The target is an archaeal transcriptional regulator of the LysR family, or possibly one domain of it. The site is almost entirely helical and rich in acidic side chains, with a few basic and hydrophobic ones among them.

Target sequence: MKLKPKFKLWLEMDGKPIIGEGKADLLMEIYETGSLSAAARNLNISYRHAHEMVSELNERCGMEIIATEVGGASGGGTRLTKKGRKLVESYLAMKDGLENWLESQTI

The starting binder is a nanobody (VHH): QVQLVETGGGLVQPGGSLRLSCAASGFTFIPLAMGWARQVPGKGLEWVSYIYLEGTIYYQDSVKGRFTISRDNAKSTVYLQMNSLKPEDTAVYYCATLEYDVRTREKKISWGQGTQVTVSS

Predicted starting complex, target first:
């Protein structure tokens, strides 16, 4: 019998959860699609649920992680802010570090 | 197919410096992370350092303070400045890129051909 360890990762600030796997997936979909509705559809969640996740992120971080643009030269859309891109990047970087360490381990 | 072109390896005395560079092309998405792993003689492949698109950095403990990674996103190029080199830094250094597909949650790693770094008196 060969067991491989797994983990669940989330990041907290002031004792409150900020970002785990679900929110990281949402932020990456927004990054790739530029659309909250497309991101929600791709993740098979409701737009309302995706919007709640974004609102919670912005509130708990005390800043805009996601910004919405209403019509302009390039049209409207949803984008990660620089802080939002850094947040998801930090999560993915930590996850990668832990995965790399775990891959060198065998139980 | 991602193509990686590495330069900057060579022979140097202990305490010396080298600068590695690696240019990436042929990727489907801009690489989320770029960096370096090394094959130390008699040991397996180990990560040395990598840098993400927005500047998040990992360093292996043994190189912290001596090595500095940077990337030029416009050129899809990553650099590793190696200072205060020690004989135990002797290895083949491989450039690597990481693409992350959010839909499959798969990491795709592409590797360069490697460049020899030898630190010897």
């Amino acid at each position: 019998m060969k067991l491989k360890p797994k983990f669940k990762l989330w990041l907290e600030m002031d004792g409150k959860p900020i970002i785990g796997e679900g929110k990281a997936d949402l932020l990456m979909e927004i990054y790739e699609t530029g659309s909250l509705s497309a991101a929600a559809r791709n993740l098979n969640i409701s737009y309302r649920h995706a919007h709640e996740m974004v609102s919670e992120l912005n509130e708990r971080c005390g800043m805009e992680i996601i910004a919405t643009e209403v019509g302009g030269a390039s049209g409207g859309g949803t984008r990660l802010t620089k802080k939002g891109r850094k947040l998801v990047e930090s999560y993915l970087a930590m996850k990668d570090g832990l995965e790399n360490w775990l891959e060198s381990q065998t139980i | 197919q991602v193509q990686l072109v590495e330069t900057g390896g060579g022979l140097v005395q202990p305490g010396g410096s080298l600068r590695l560079s690696c240019a990436a092309s042929g990727f489907t998405f801009i690489p989320l992370a770029m960096g370096w792993a090394r094959q130390v003689p008699g040991k397996g492949l180990e990560w040395v350092s990598y840098i993400y698109l927005e500047g998040t950095i990992y360093y292996q403990d043994s190189v912290k303070g001596r090595f500095t990674i940077s990337r030029d996103n416009a050129k899809s190029t990553v650099y590793l400045q190696m200072n205060s080199l020690k004989p135990e830094d002797t290895a083949v250094y491989y450039c690597a890129t990481l693409e992350y597909d959010v839909r499959t949650r798969e990491k795709k790693i592409s590797w360069g051909q490697g460049t020899q770094v030898t630190v010897s008196s």

Numbering runs sequentially along each chain and follows no antibody scheme. At the outset, the binder's CDR2 sits around target Glu89, CDR1 touches target Leu92, and CDR3 spans the target's surface from Glu21 to Glu99. All structures and binding effects here are computed and would need confirming by experiment.

## Step 1: K107E

The K107E replacement in CDR3 seems to hurt predicted binding. In the parent, the best design so far, Lys107 forms salt bridges with target Asp96 and Glu99. The variant cannot be placed reliably on the target, probably because glutamate turns that attraction into repulsion. Lysine stays.

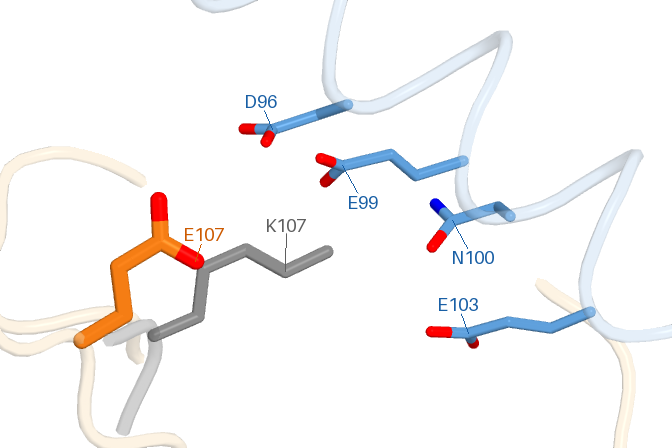
K107E overlaid on the parent's pose near target Asp96 and Glu99, with the old side chain gray, the new one orange and target residues blue. In every panel, a dashed line is a polar contact in that particular model; a bond that most other predictions lack is treated as absent in the text.

## Step 2: Y52F

Should the binder carry Y52F, its affinity is expected to fall. Tyr52 in CDR2 rests against target Glu89 and Ala93 and hydrogen-bonds to Asp96. Phenylalanine keeps the ring but yields no dependable pose, which suggests that the hydroxyl matters. The parent stands.

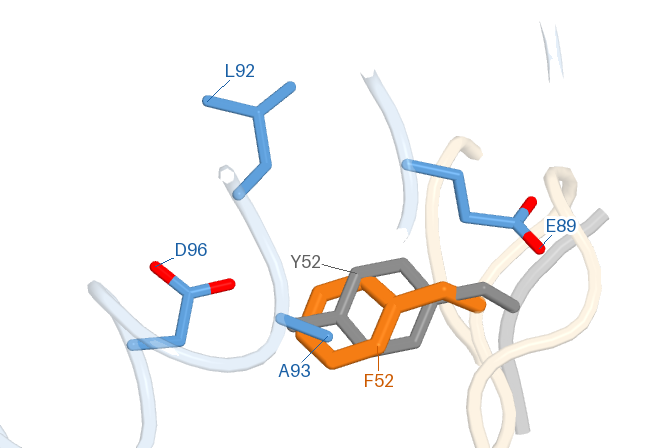
Y52F overlaid on the parent's pose, with target Glu89, Leu92, Ala93 and Asp96.

## Step 3: L32I

With L32I, predicted affinity is essentially neither gained nor lost. Leu32 in CDR1 packs against target Leu92, which the differently branched isoleucine only grazes. This hydrophobic contact apparently tolerates some loosening, but the parent keeps leucine.

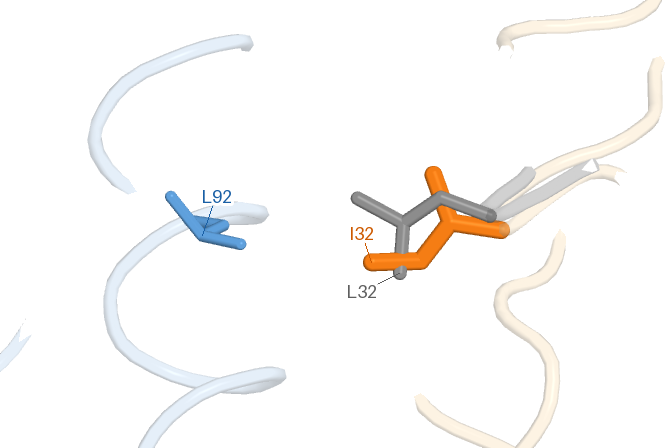
L32I beside target Leu92.

## Step 4: F29N and L98K

The computed outcome of F29N with L98K is a gain in binding. In CDR3, Leu98 hardly reaches target Asp96, whereas lysine forms a salt bridge with it. In CDR1, Phe29 has no lasting contact, and asparagine just brushes target Glu32. Binder Val102 also loses its packing against target Met28. The new charge pair is a plausible explanation, although neither replacement is tested alone. Both are carried forward.

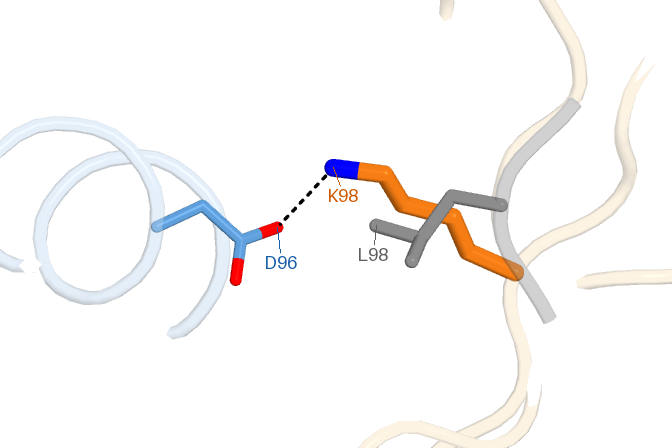
L98K beside target Asp96.

## Step 5: R103H

R103H against the parent is a tie in predicted binding. Arg103 in CDR3 only skims target Glu29, while histidine leans on target Asn42 instead. The exchange seems to be an even one, and arginine remains.

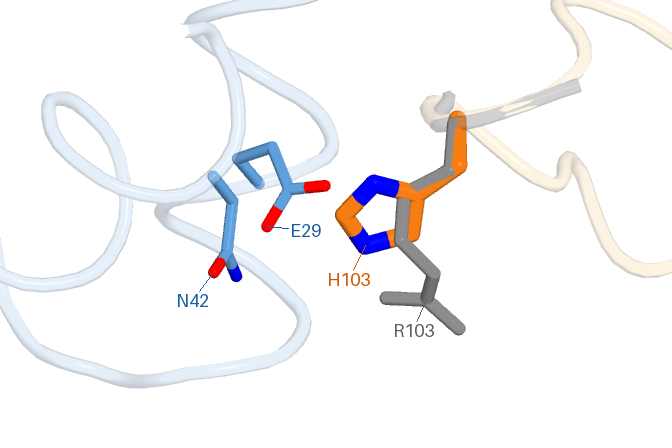
R103H with target Glu29 and Asn42.

## Step 6: G55L and V102L

Together, G55L and V102L seem to hurt modelled binding. In CDR2, Gly55 lightly touches target Lys86 and Glu89. Leucine there packs against target Arg85 and Lys86, while neighbouring binder Glu54 loses its packing on Arg85 and Glu89. In CDR3, Leu102 keeps valine's contacts with target Asp25 and Glu29 and adds Met28, which binder Leu53 now also reaches. The extra bulk may unsettle CDR2, but either replacement could be responsible, and both are dropped.

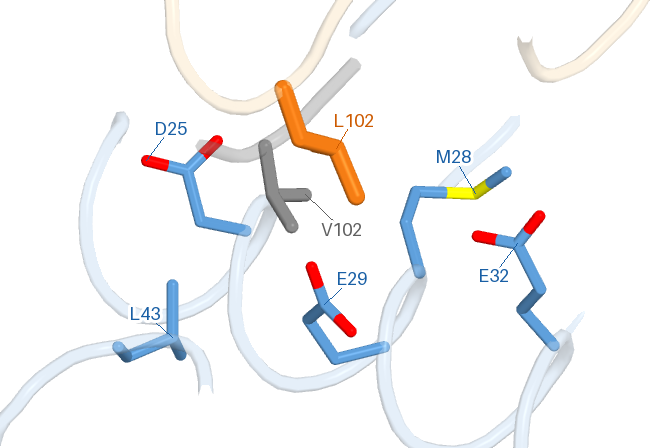
V102L among target Asp25, Met28 and Glu29.

## Step 7: Y50M

If the binder carries Y50M, its affinity is predicted to hold about steady. Tyr50 in CDR2 makes glancing contact with target Ala93, Asp96, Gly97 and Asn100, and methionine makes none that persists. The ring seems to contribute little in this parent, which is left unchanged.

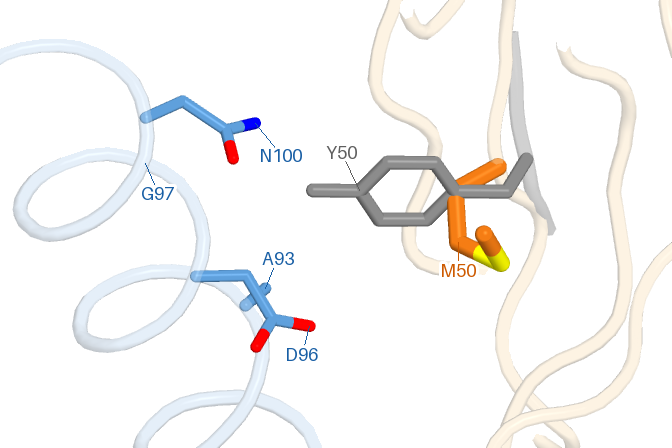
Y50M with target Ala93, Asp96, Gly97 and Asn100.

## Step 8: I57A

I57A results in no appreciable gain or loss of computed affinity. Neither side chain at this CDR2 position steadily engages the target, which probably explains the indifference. Elsewhere, binder Arg103 picks up a hydrogen bond to target Asn42 without evident benefit. Isoleucine is retained.

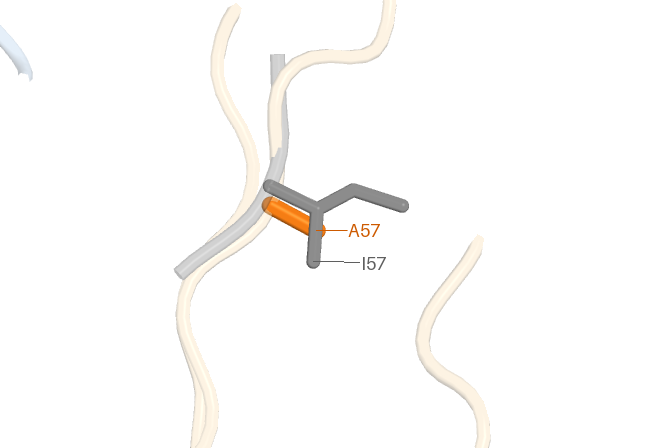
I57A, with no target residue near enough to draw.

## Step 9: Y52L

The predicted outcome of Y52L is a large loss of binding. Binder Tyr52 lies against target Glu89, Leu92 and Ala93 and hydrogen-bonds to Asp96, while the leucine variant finds no convincing pose. Leucine lacks both the hydroxyl and the flat ring. Taken with the milder loss for phenylalanine, albeit in an earlier parent, this suggests that both features count. Tyrosine stays.

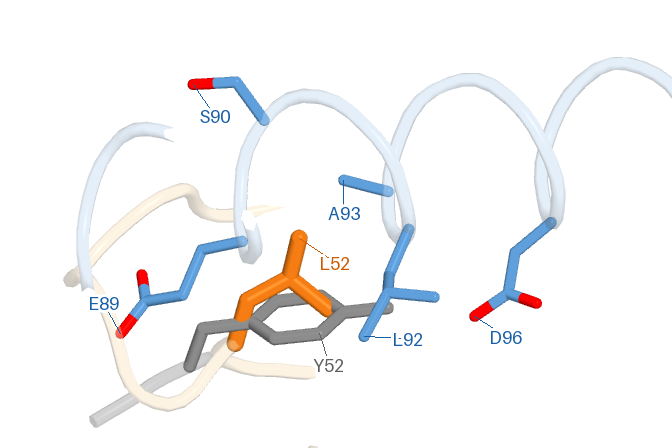
Y52L overlaid on the parent's pose, with target Glu89, Leu92, Ala93 and Asp96.

## Step 10: R105S

Between R105S and the parent, the advantage in predicted binding goes to the variant. Arg105 in CDR3 forms salt bridges with target Glu21 and Asp25. Serine instead hydrogen-bonds to Asp25 and makes a backbone hydrogen bond with target Lys95, and binder Lys107 gains a hydrogen bond to target Asn100. A short polar side chain may let the loop settle more closely, outweighing the lost charge pairs. This becomes the parent.

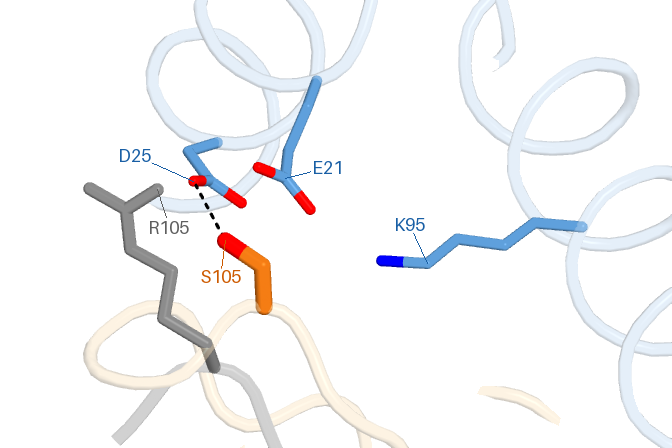
R105S with target Glu21, Asp25 and Lys95.

## Step 11: E54K

The E54K replacement appears to hurt predicted binding severely. Glu54 in CDR2 packs along target Arg85, Lys86 and Glu89, with a salt bridge to Arg85 and a backbone hydrogen bond to Glu89. With lysine, no trustworthy pose emerges. This corner of a mostly acidic site is basic, so it probably repels another positive charge. Glutamate is kept.

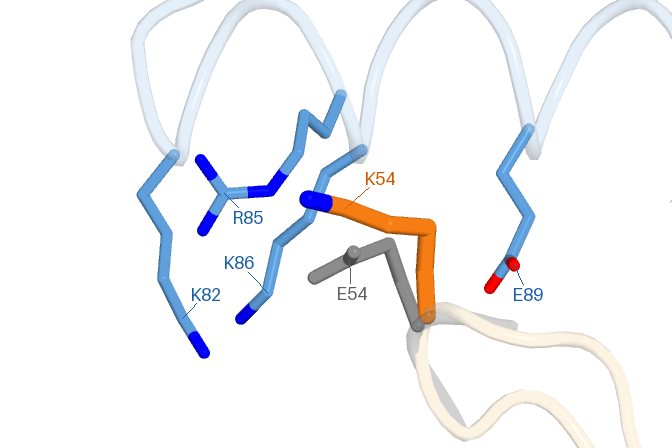
E54K overlaid on the parent's pose, with target Lys82, Arg85, Lys86 and Glu89.

## Step 12: V102T

Should the binder carry V102T, its affinity is expected to rise sharply. Binder Val102 packs against target Met28 and Glu29, whereas threonine lies against Asp25 and Glu29 and hydrogen-bonds to Glu29. Swapping a methyl for a hydroxyl likely gives that carboxylate a partner without adding bulk. The replacement is carried forward.

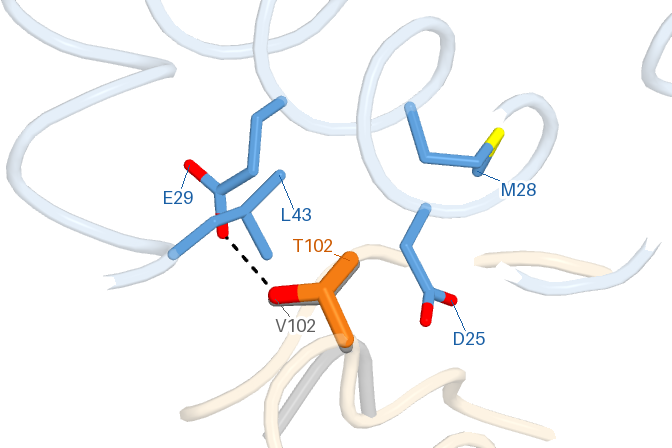
V102T among target Asp25, Met28 and Glu29.

## Step 13: G55D and K107E

As a result of G55D and K107E, a great deal of predicted affinity is lost. Binder Gly55 makes a backbone hydrogen bond to target Glu89; aspartate touches target Lys82 but brings negative charge close to Glu89. Binder Glu107 gives up lysine's bonds to target Asp96, Glu99 and Asn100 and presses against the like-charged Asp96. Binder Tyr50 and Tyr52 also lose their hydrogen bonds to the target. Repulsion at either position could contribute, and neither replacement is kept.

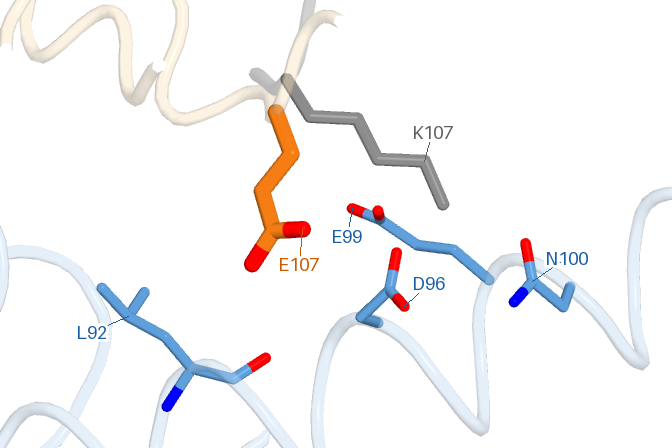
K107E with target Leu92, Asp96, Glu99 and Asn100.

## Step 14: K107E

On its own, K107E produces a large loss of computed binding. Lysine's salt bridges and hydrogen bond give way to a carboxylate near target Asp96, and binder Tyr52 and Lys98 no longer pack against that residue. The charge reversal is therefore damaging without G55D, whose own effect remains unknown. The parent stands.

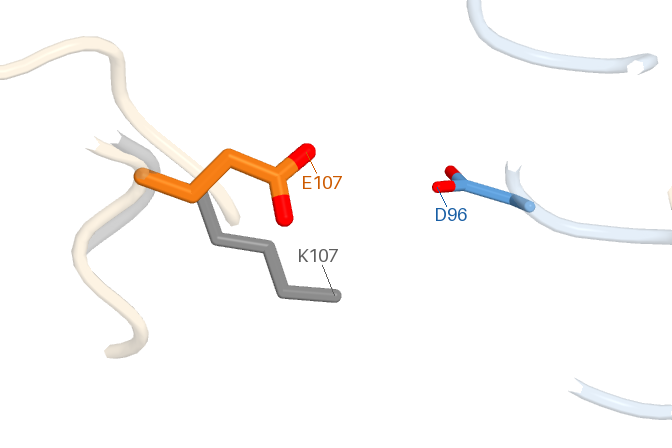
K107E beside target Asp96, with the parent overlaid on the variant's pose.

## Step 15: T56G

T56G and the parent come out about level in modelled binding. Thr56 in CDR2 packs against target Glu89 and hydrogen-bonds to it through both side chain and backbone. Glycine keeps only the backbone bond, and binder Glu54 loses its backbone bond to target Lys86. The main chain may do most of the work at this position. Threonine remains.

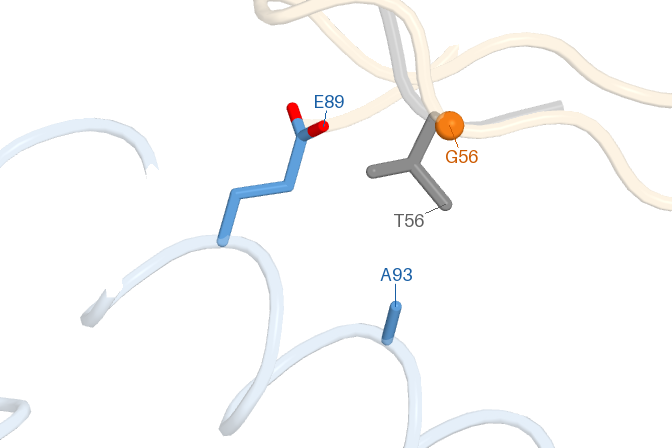
T56G with target Glu89 and Ala93.

## Step 16: P31V and K107E

Combining P31V with K107E seems to hurt predicted binding badly. Pro31 in CDR1 grazes target Met28, and valine holds no steady contact. Binder Glu107 faces target Asp96 and Glu99 with like charge where lysine forms salt bridges, and binder Tyr52 and Lys98 again lose their packing on Asp96. Since K107E alone causes a large loss, little can be said about P31V. Both are discarded.

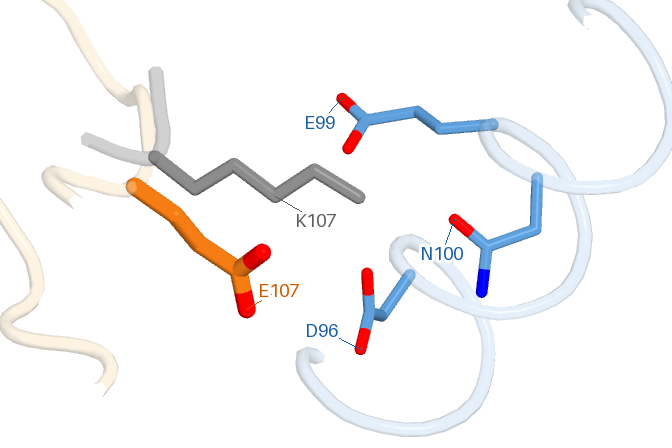
K107E with target Asp96, Glu99 and Asn100.

## Step 17: R103H

If this parent takes R103H, its affinity is predicted to fall steeply. Binder Arg103 now hydrogen-bonds to the backbone of target Asn42, while histidine finds no stable contact and the pose shifts. Binder Ile30 comes away from target Met28 and Glu32, and binder Leu32 moves from target Leu92 to Met28. New contacts, from binder Asn29 to target Glu32 and from binder Tyr50 to target Asp96, apparently fail to compensate.

The same replacement is neutral in step 5, so the intervening CDR3 changes may have made the loop more dependent on arginine. The hydrogen bond alone is an incomplete explanation, since gaining one to target Asn42 brings no benefit in step 8. Arginine stays.

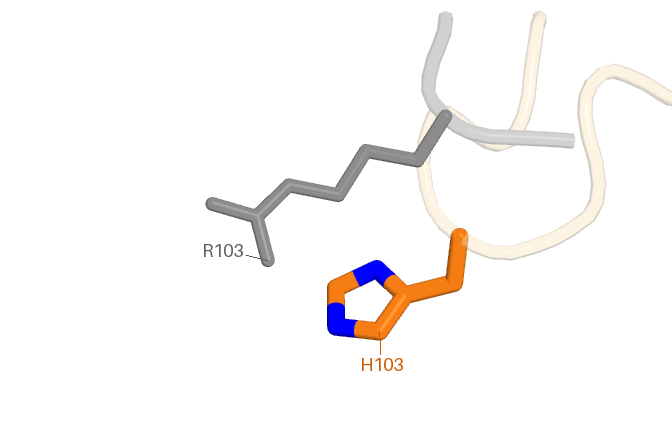
R103H with the parent overlaid on the variant's pose and no target residue near enough to draw.

## The resulting design

The best design comes from step 12 and carries F29N, L98K, V102T and R105S. It is predicted to bind far better than the starting nanobody, and its interface is modelled with confidence.

Final sequence: QVQLVETGGGLVQPGGSLRLSCAASGFTNIPLAMGWARQVPGKGLEWVSYIYLEGTIYYQDSVKGRFTISRDNAKSTVYLQMNSLKPEDTAVYYCATKEYDTRTSEKKISWGQGTQVTVSS

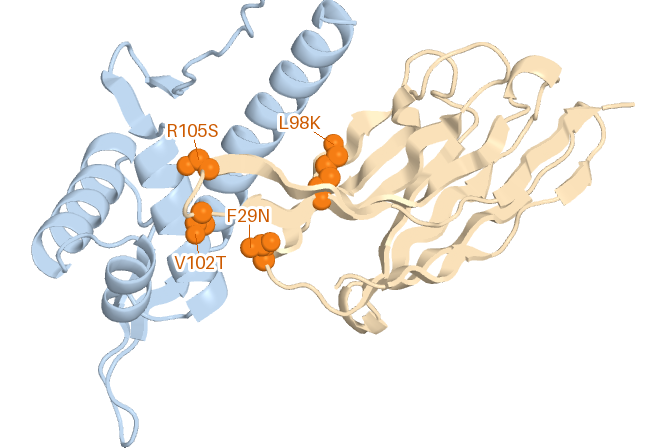
The whole final complex, with the target pale blue, the binder pale orange and side chains that differ from the start as orange spheres.

## What this target wants

The predictions favor charges matched to the local surface: lysines at binder positions 98 and 107 for the target's Asp96 and Glu99 patch, and glutamate at binder position 54 for target Arg85. Support for Lys98 is less direct because it arrives together with F29N. In CDR2 they also favor Tyr52, with both ring and hydroxyl, and a backbone from positions 53 to 56 that hydrogen-bonds to target Glu89.

In CDR3, the preference is for small hydroxyl side chains, Thr102 and Ser105, facing target Glu29 and Asp25, with Arg103 retained alongside them. Binder Ile30, Leu32 and Tyr100 cover the target's hydrophobic Met28 and Leu92, although Ile30 and Tyr100 are never varied. Binder positions 32, 50, 56 and 57 each tolerate the one replacement tried.

The predictions argue against reversing the binder's charge at 54 or 107, trimming Tyr52, or adding bulk at 55 and 102 together. They also warn against assuming that a replacement tolerated in one parent stays harmless once its neighbours change.